The target is ferrous iron transport protein A from Thermoprotei.

Target sequence: MAATSKSHPIPLSHVPAGYTVRVVSIMAGRGAARRLAEMGLTPGSIVRILKNDVGPILLYVRGITVAIGKGMAMKVLVEII

Starting nanobody (VHH) sequence: QLQLVESGGGLVQPGGSLRLSCEASGFTFSKYAMAWYRQAPGKQRELVAFIETETNANYADSVKGRFTISRDNAKNTVYLQMNSLRPEDTAIYYCAKLPLPGSRSVDIYWGKGTPVTVSS

Modelled complex:
């Protein structure tokens, strides 16, 4: 039996381009969480994935495009909206 | 057809250990990140740990240092070694196949779950 990710959080690093997501939580220590927050990635934030293929992931958040490495993106749990 | 079959759950005292296994079939196991989620009664299902196609792993803060996720691609199996168990670890544990980042699908595929109870 299968369920979609719409009902359960997944790592941001595993969301394909074209989806809009809401940040649910951060799986990171204080320093990494601060760096993510500086990029606009905090619980409740709305984020659009512009590119997720090889290399850094491109996001649209707070009206700007930011790049995030896959290692940091793995720490951000999101739900599809 | 895709199947994920968890095993290894049970009743254990606080401070004890359990090792969960998840056998996968019906897809190219080595291509996918695999995860363990858990759901306690009355709570939402939460991500516990996931492991990329190699050995790169990530953990929820609540289990870091106590749980270890691993995989054996030759056996199409993902494991969760749970040490220093606490009553708050009581939940049904679900094996999951995560979507590929380059695909258009966001589907998570779940196993049936294996219950874990940590109690005196």
């Amino acid at each position: 039996m299968a369920a979609t990710s719409k009902s359960h959080p997944i790592p941001l690093s595993h969301v394909p381009a074209g989806y809009t997501v809401r940040v649910v939580s951060i799986m990171a220590g204080r320093g990494a969480a601060r760096r993510l927050a500086e990029m606009g990635l905090t619980p409740g934030s709305i984020v659009r994935i512009l590119k997720n293929d090889v290399g850094p992931i491109l996001l649209y958040v707070r009206g700007i495009t930011v790049a995030i490495g896959k290692g940091m993106a793995m720490k951000v749990l999101v739900e599809i909206i | 057809q895709l199947q994920l079959v968890e095993s290894g759950g049970g009743l254990v005292q606080p401070g004890g250990s359990l090792r969960l296994s998840c056998e996968a079939s019906g897809f190219t196991f080595s291509k996918y990140a695999m995860a363990w989620y858990r759901q306690a009664p009355g709570k939402q299902r939460e991500l516990v740990a996931f492991i990329e196609t190699e050995t790169n792993a990530n953990y929820a803060d609540s289990v870091k240092g106590r749980f270890t996720i691993s995989r054996d691609n030759a056996k199409n199996t993902v494991y969760l070694q749970m040490n220093s168990l606490r009553p708050e670890d009581t939940a049904i544990y679900y094996c999951a196949k995560l979507p590929l980042p380059g695909s258009r699908s966001v589907d998570i595929y779940w196993g049936k779950g294996t219950p874990v109870t940590v109690s005196s």

All structures described here, and the effect of each change on binding, come from computational prediction rather than measurement.

The first design carries R104V in CDR3, where the arginine's backbone hydrogen-bonds to target Y19. It is predicted to bind as well as the reference, meaning the best design so far, here the starting sequence. Valine keeps that bond, which probably explains the tolerance, although CDR3 loses backbone bonds to target A3 and S5 and a contact with target H14.

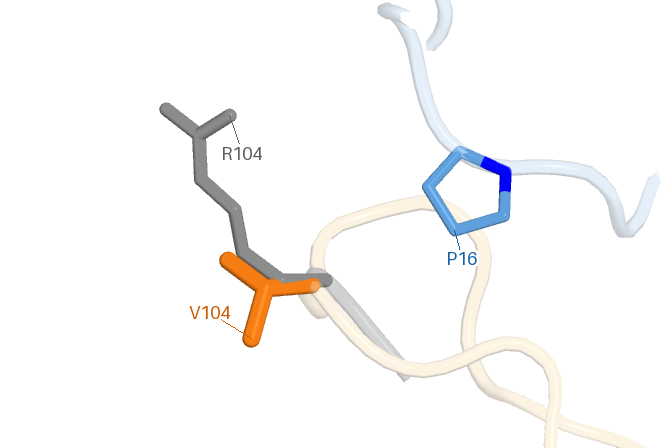
R104V is shown with target P16, with the old side chain gray, the new one orange and the target blue. In every panel, a dashed line is a polar contact in that particular model; only those that persist from model to model count as bonds in the text.

S105G removes a CDR3 side chain that grazes target P16. Predicted binding holds steady. Glycine lightly touches target P16 and Y19, and the bonds to target A3 and S5 again disappear, suggesting that they contribute little.

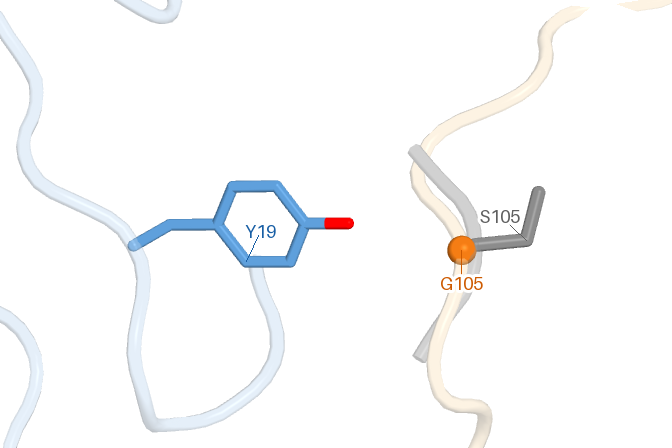
S105G is shown with target Y19.

I108S replaces a CDR3 isoleucine that rests against target S5 and I10 and forms a backbone hydrogen bond with target A3. The change is computed to be neutral. Serine gives up these contacts and only brushes target T4 and H8, so a hydrophobic side chain appears dispensable here.

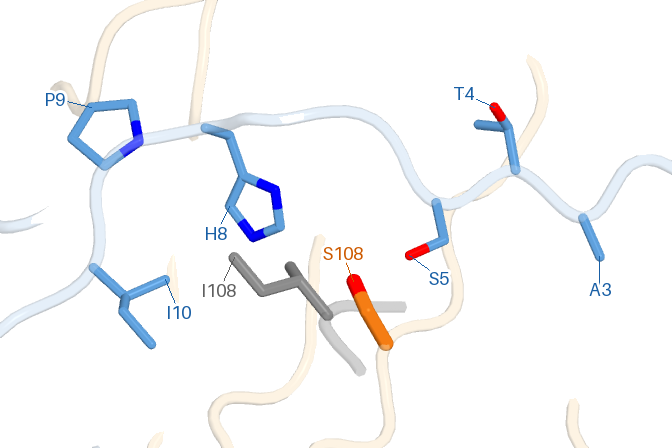
I108S is shown with target A3, T4, S5, H8, P9 and I10.

V106W enlarges a CDR3 valine that sits against target P16, Y19 and I80, its backbone bonded to target S5. The variant is expected to bind less tightly than the reference. Tryptophan additionally reaches target I10, V15, V21 and V78, but the loop's backbone bonds to target Y19, A3 and S5 are lost. The large ring may displace the loop, outweighing the added hydrophobic contact.

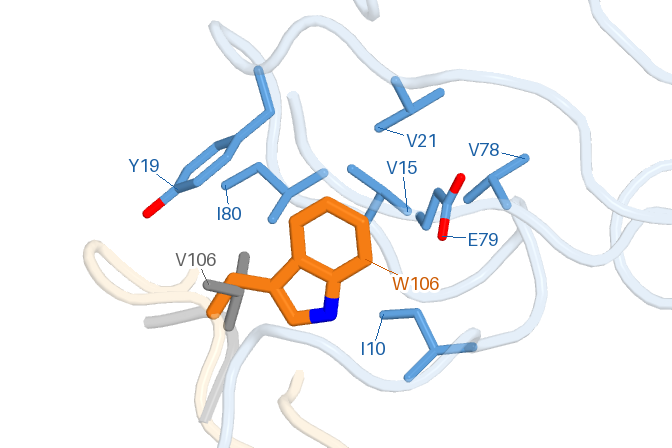
V106W is shown with target residues including I10, V15, Y19 and I80.

L100I alters a CDR3 leucine in marginal contact with target H14 and P16. Predicted binding improves, and this design becomes the reference. Isoleucine only grazes target H14, so the contacts do not explain the gain. Branching closer to the backbone may help shape the loop.

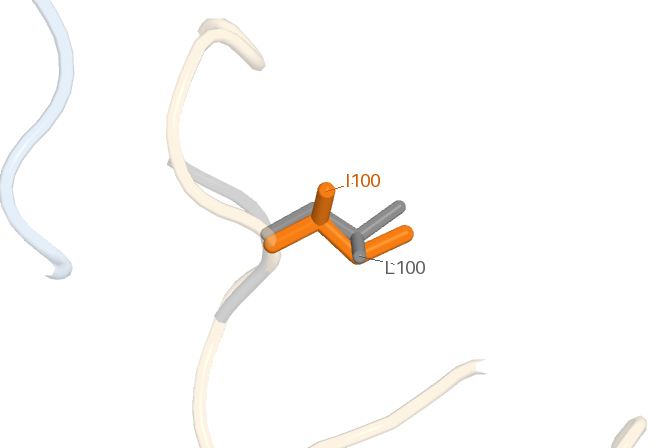
L100I is shown with no target residue close enough to be drawn.

With L100I carried forward, A57I enlarges a CDR2 alanine that has no consistent target contact. The modelled result is a setback. Isoleucine brushes target M74, while binder E52 loses its contact with that methionine and binder P99 its hydrogen bond to target H14. Binder A33 and N58 gain contacts, but the added bulk seems to disturb more useful ones.

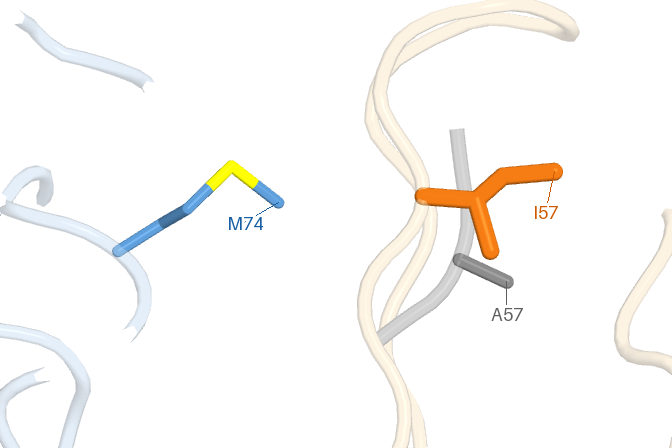
A57I is shown with target M74.

I108F places an aromatic ring where isoleucine contacts target A3, S5 and I10. This variant is predicted to bind more weakly than the reference. Phenylalanine retains only target I10, and binder W110 and K112 make new contacts near the target's N-terminus. Because serine was tolerated, accommodating the ring is a likelier cause than losing the isoleucine contacts.

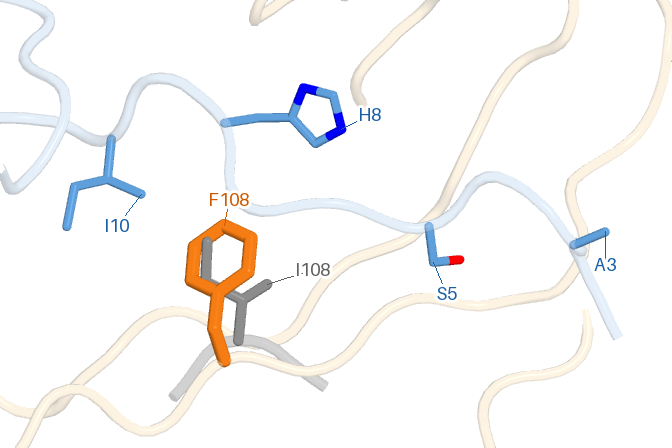
I108F is shown with target A3, S5, H8 and I10.

D107R reverses the charge of a CDR3 aspartate that lightly touches target A3 and T4. Computed binding is essentially unchanged. Arginine finds no stable partner, which suggests that charge matters little at this position.

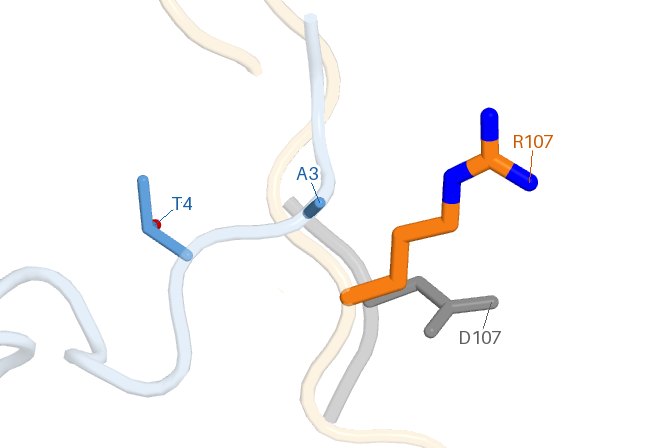
D107R is shown with target A3 and T4.

Y109I replaces a CDR3 tyrosine that lies against target A2. The predicted effect is neutral. Isoleucine keeps only a glancing contact with that alanine, implying that the ring's packing there adds little.

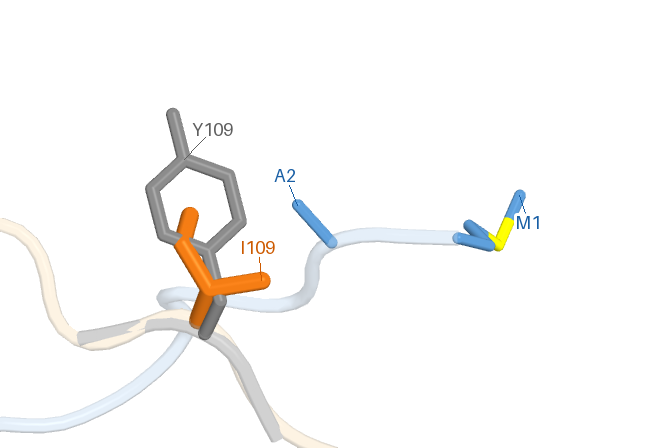
Y109I is shown with target M1 and A2.

N58R introduces a positive charge in CDR2, where asparagine contacts target M74. The design is expected to bind less tightly than the reference. Arginine keeps that contact and extends to K75 in the same target helix. Repulsion between the two positive side chains is a plausible cause.

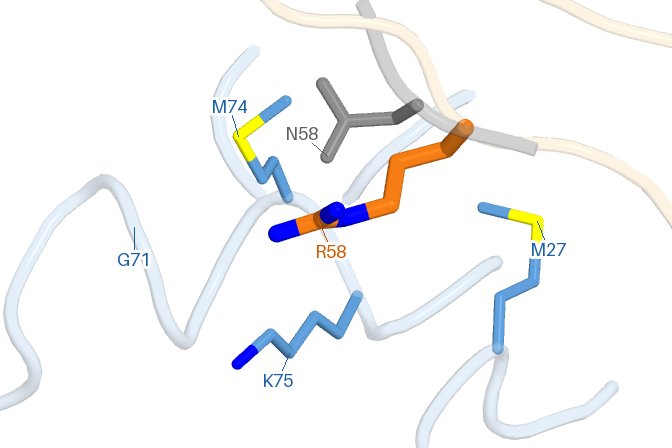
N58R is shown with target M27, G71, M74 and K75.

Y109V puts a small branched residue in place of the tyrosine beside target A2. Modelled binding stays level. Valine makes no persistent contact, and binder W110 loses its contact with target A3, further evidence that the target's first few residues offer little.

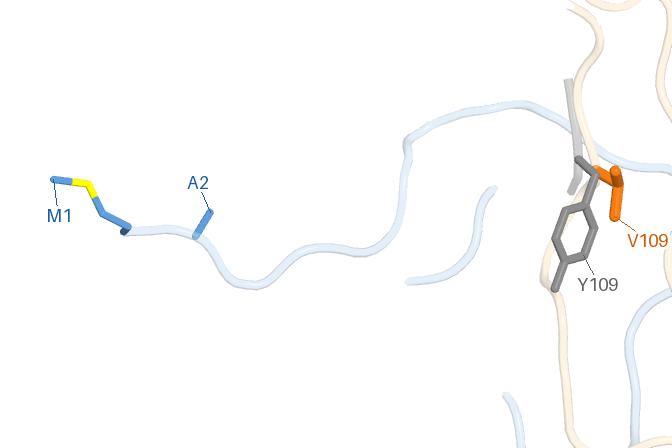
Y109V is shown with target M1 and A2.

D107Y substitutes an aromatic residue for the aspartate that skims target A3 and T4. The prediction amounts to a neutral change. Tyrosine lies against target T4 and K6, while contacts between binder L47 and target P11, and between binder Y109 and target A2, drop out. The gains and losses may cancel, or may all be minor.

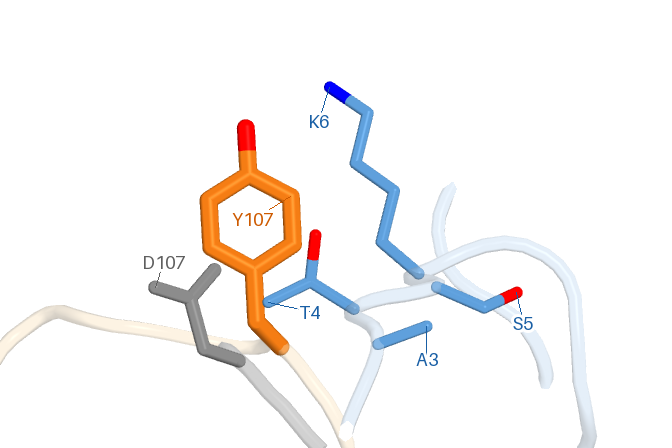
D107Y is shown with target A3, T4, S5 and K6.

E52M replaces a CDR2 glutamate that hydrogen-bonds to target H14 and rests on target M74. The variant is computed to bind more weakly than the reference. Methionine touches the histidine without bonding to it, and the backbone bond from binder P99 to the same residue also disappears. Nonpolar contact appears to be a poor substitute for a carboxylate that can accept a hydrogen bond from the imidazole ring.

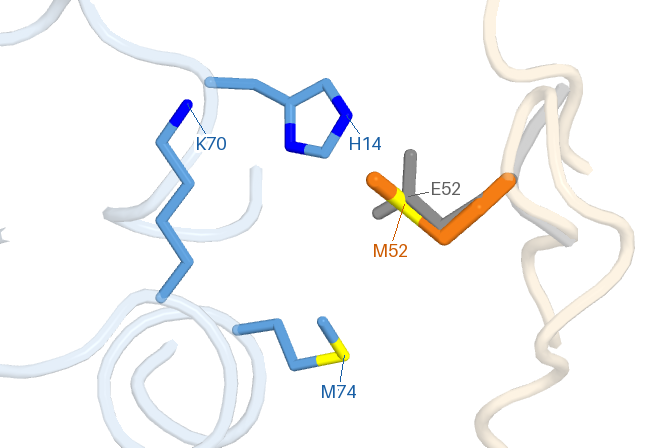
E52M is shown with target H14, K70 and M74.

S103F enlarges a CDR3 serine that just reaches target P16. Expected binding remains about the same. Phenylalanine touches the proline no more closely, so the ring apparently finds no surface to bury against.

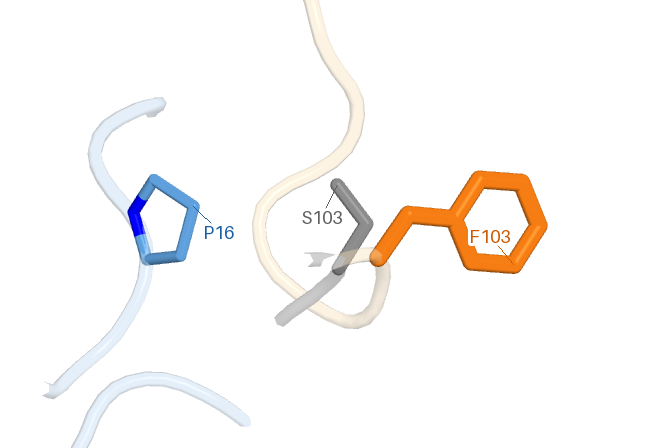
S103F is shown with target P16.

S103L gives the same serine, at the edge of target P16, an aliphatic replacement. The predicted outcome is neutral. Leucine has no lasting target contact, consistent with a peripheral position that accepts bulk without benefiting from it.

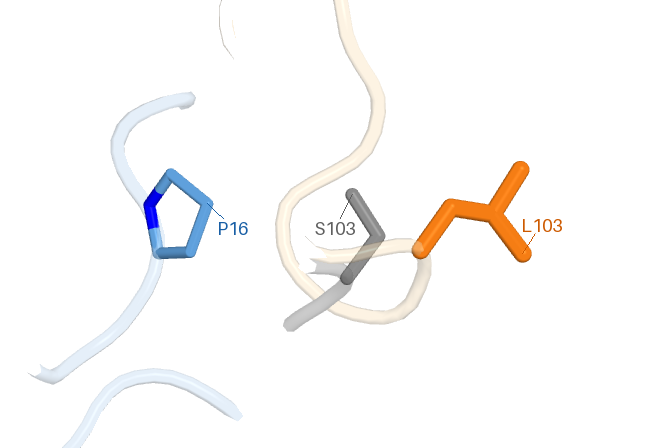
S103L is shown with target P16.

V106L lengthens the valine seated on target P16, Y19 and I80 and backbone-bonded to target S5. The design is predicted to bind less tightly than the reference. Leucine keeps the packing and adds target V15, but loses the bond. Earlier designs lost a bond between these positions without penalty, so a poorer fit of the larger side chain, as with tryptophan, seems the better explanation.

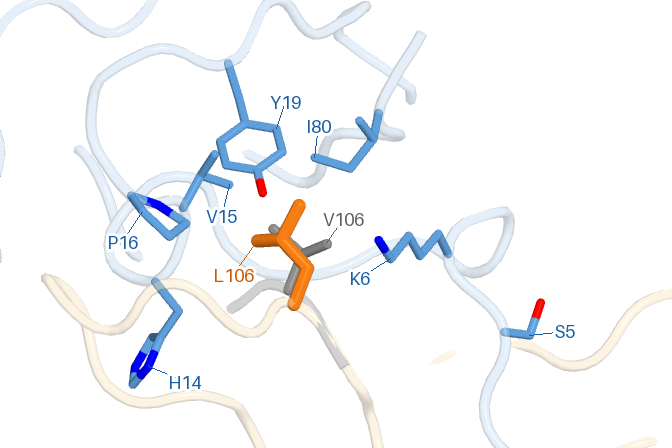
V106L is shown with target residues including S5, V15, P16, Y19 and I80.

D107P places proline where aspartate makes light contact with target A3 and T4. Predicted binding deteriorates sharply. Proline keeps the same faint contacts, which therefore do not account for the drop. Since arginine and tyrosine were tolerated, its restricted backbone and missing amide hydrogen probably conflict with the loop's preferred conformation.

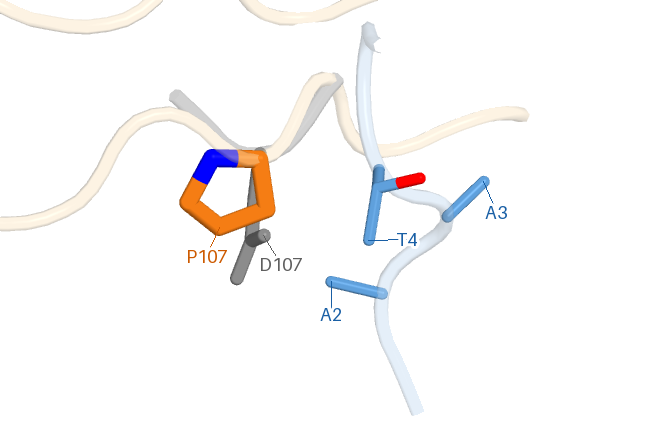
D107P is shown with target A2, A3 and T4.

E52I exchanges the glutamate that bonds to target H14 and touches target M74 for a branched hydrophobic residue. The computed result is a large setback. Isoleucine retains the methionine contact but leaves the histidine, and binder P99 again loses its bond. Both replacements at this position thus remove the same polar interactions, and isoleucine may fare worse because it does not even pack against the histidine.

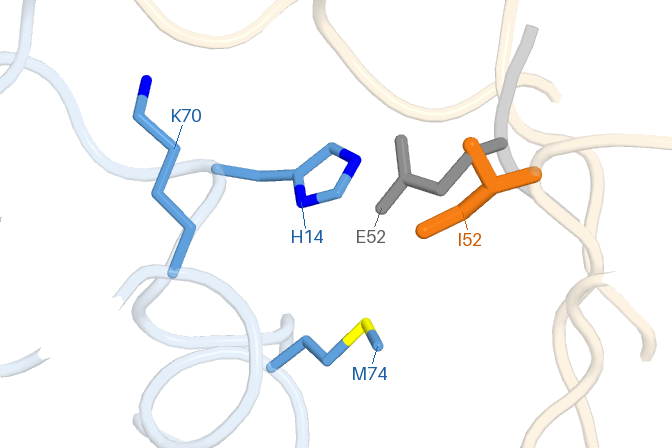
E52I is shown with target H14, K70 and M74.

G102S adds a small polar side chain to a CDR3 glycine that has no regular target contact. The variant is predicted to bind more tightly than the reference, and the change is kept. Serine also lacks a consistent partner, so direct contact does not explain the improvement. Replacing a flexible glycine may favor the bound shape of the loop.

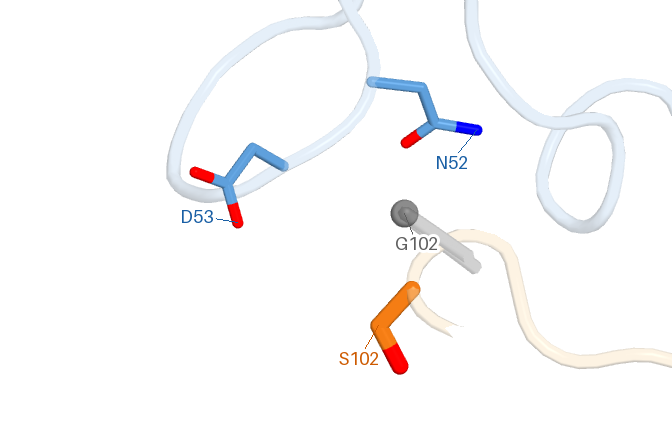
G102S is shown with target N52 and D53.

The best design overall is L100I/G102S. It is predicted to bind far better than the starting nanobody, with moderate confidence in the modelled interface.

Final sequence: QLQLVESGGGLVQPGGSLRLSCEASGFTFSKYAMAWYRQAPGKQRELVAFIETETNANYADSVKGRFTISRDNAKNTVYLQMNSLRPEDTAIYYCAKLPIPSSRSVDIYWGKGTPVTVSS

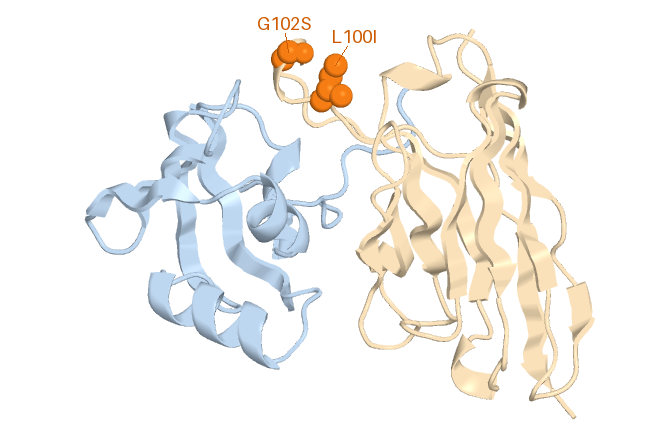
The final complex is shown with the target pale blue, the binder pale orange and the L100I/G102S side chains as orange spheres.

The predictions favor a binder that offers hydrogen bonds to target H14, through glutamate at binder position 52 and the backbone of P99, with binder L98 and P101 packed alongside. They also favor a compact valine at binder position 106 against the hydrophobic patch of target P16, Y19 and I80. The remaining interface includes positions that were never varied: binder Y37 bonds to the backbone of target P9, binder L47 and F50 together cover target P11, M27, M74 and L77, and binder R45 and W110 contact target H8.

Within CDR3, the predictions prefer isoleucine at 100 and serine at 102, possibly for their effect on loop shape, while positions 103, 104, 105 and 109 tolerate the replacements tried. The binder features they disfavor are hydrophobic residues at 52, added bulk at 57 or 106, phenylalanine at 108, proline at 107, and arginine at 58 beside target K75.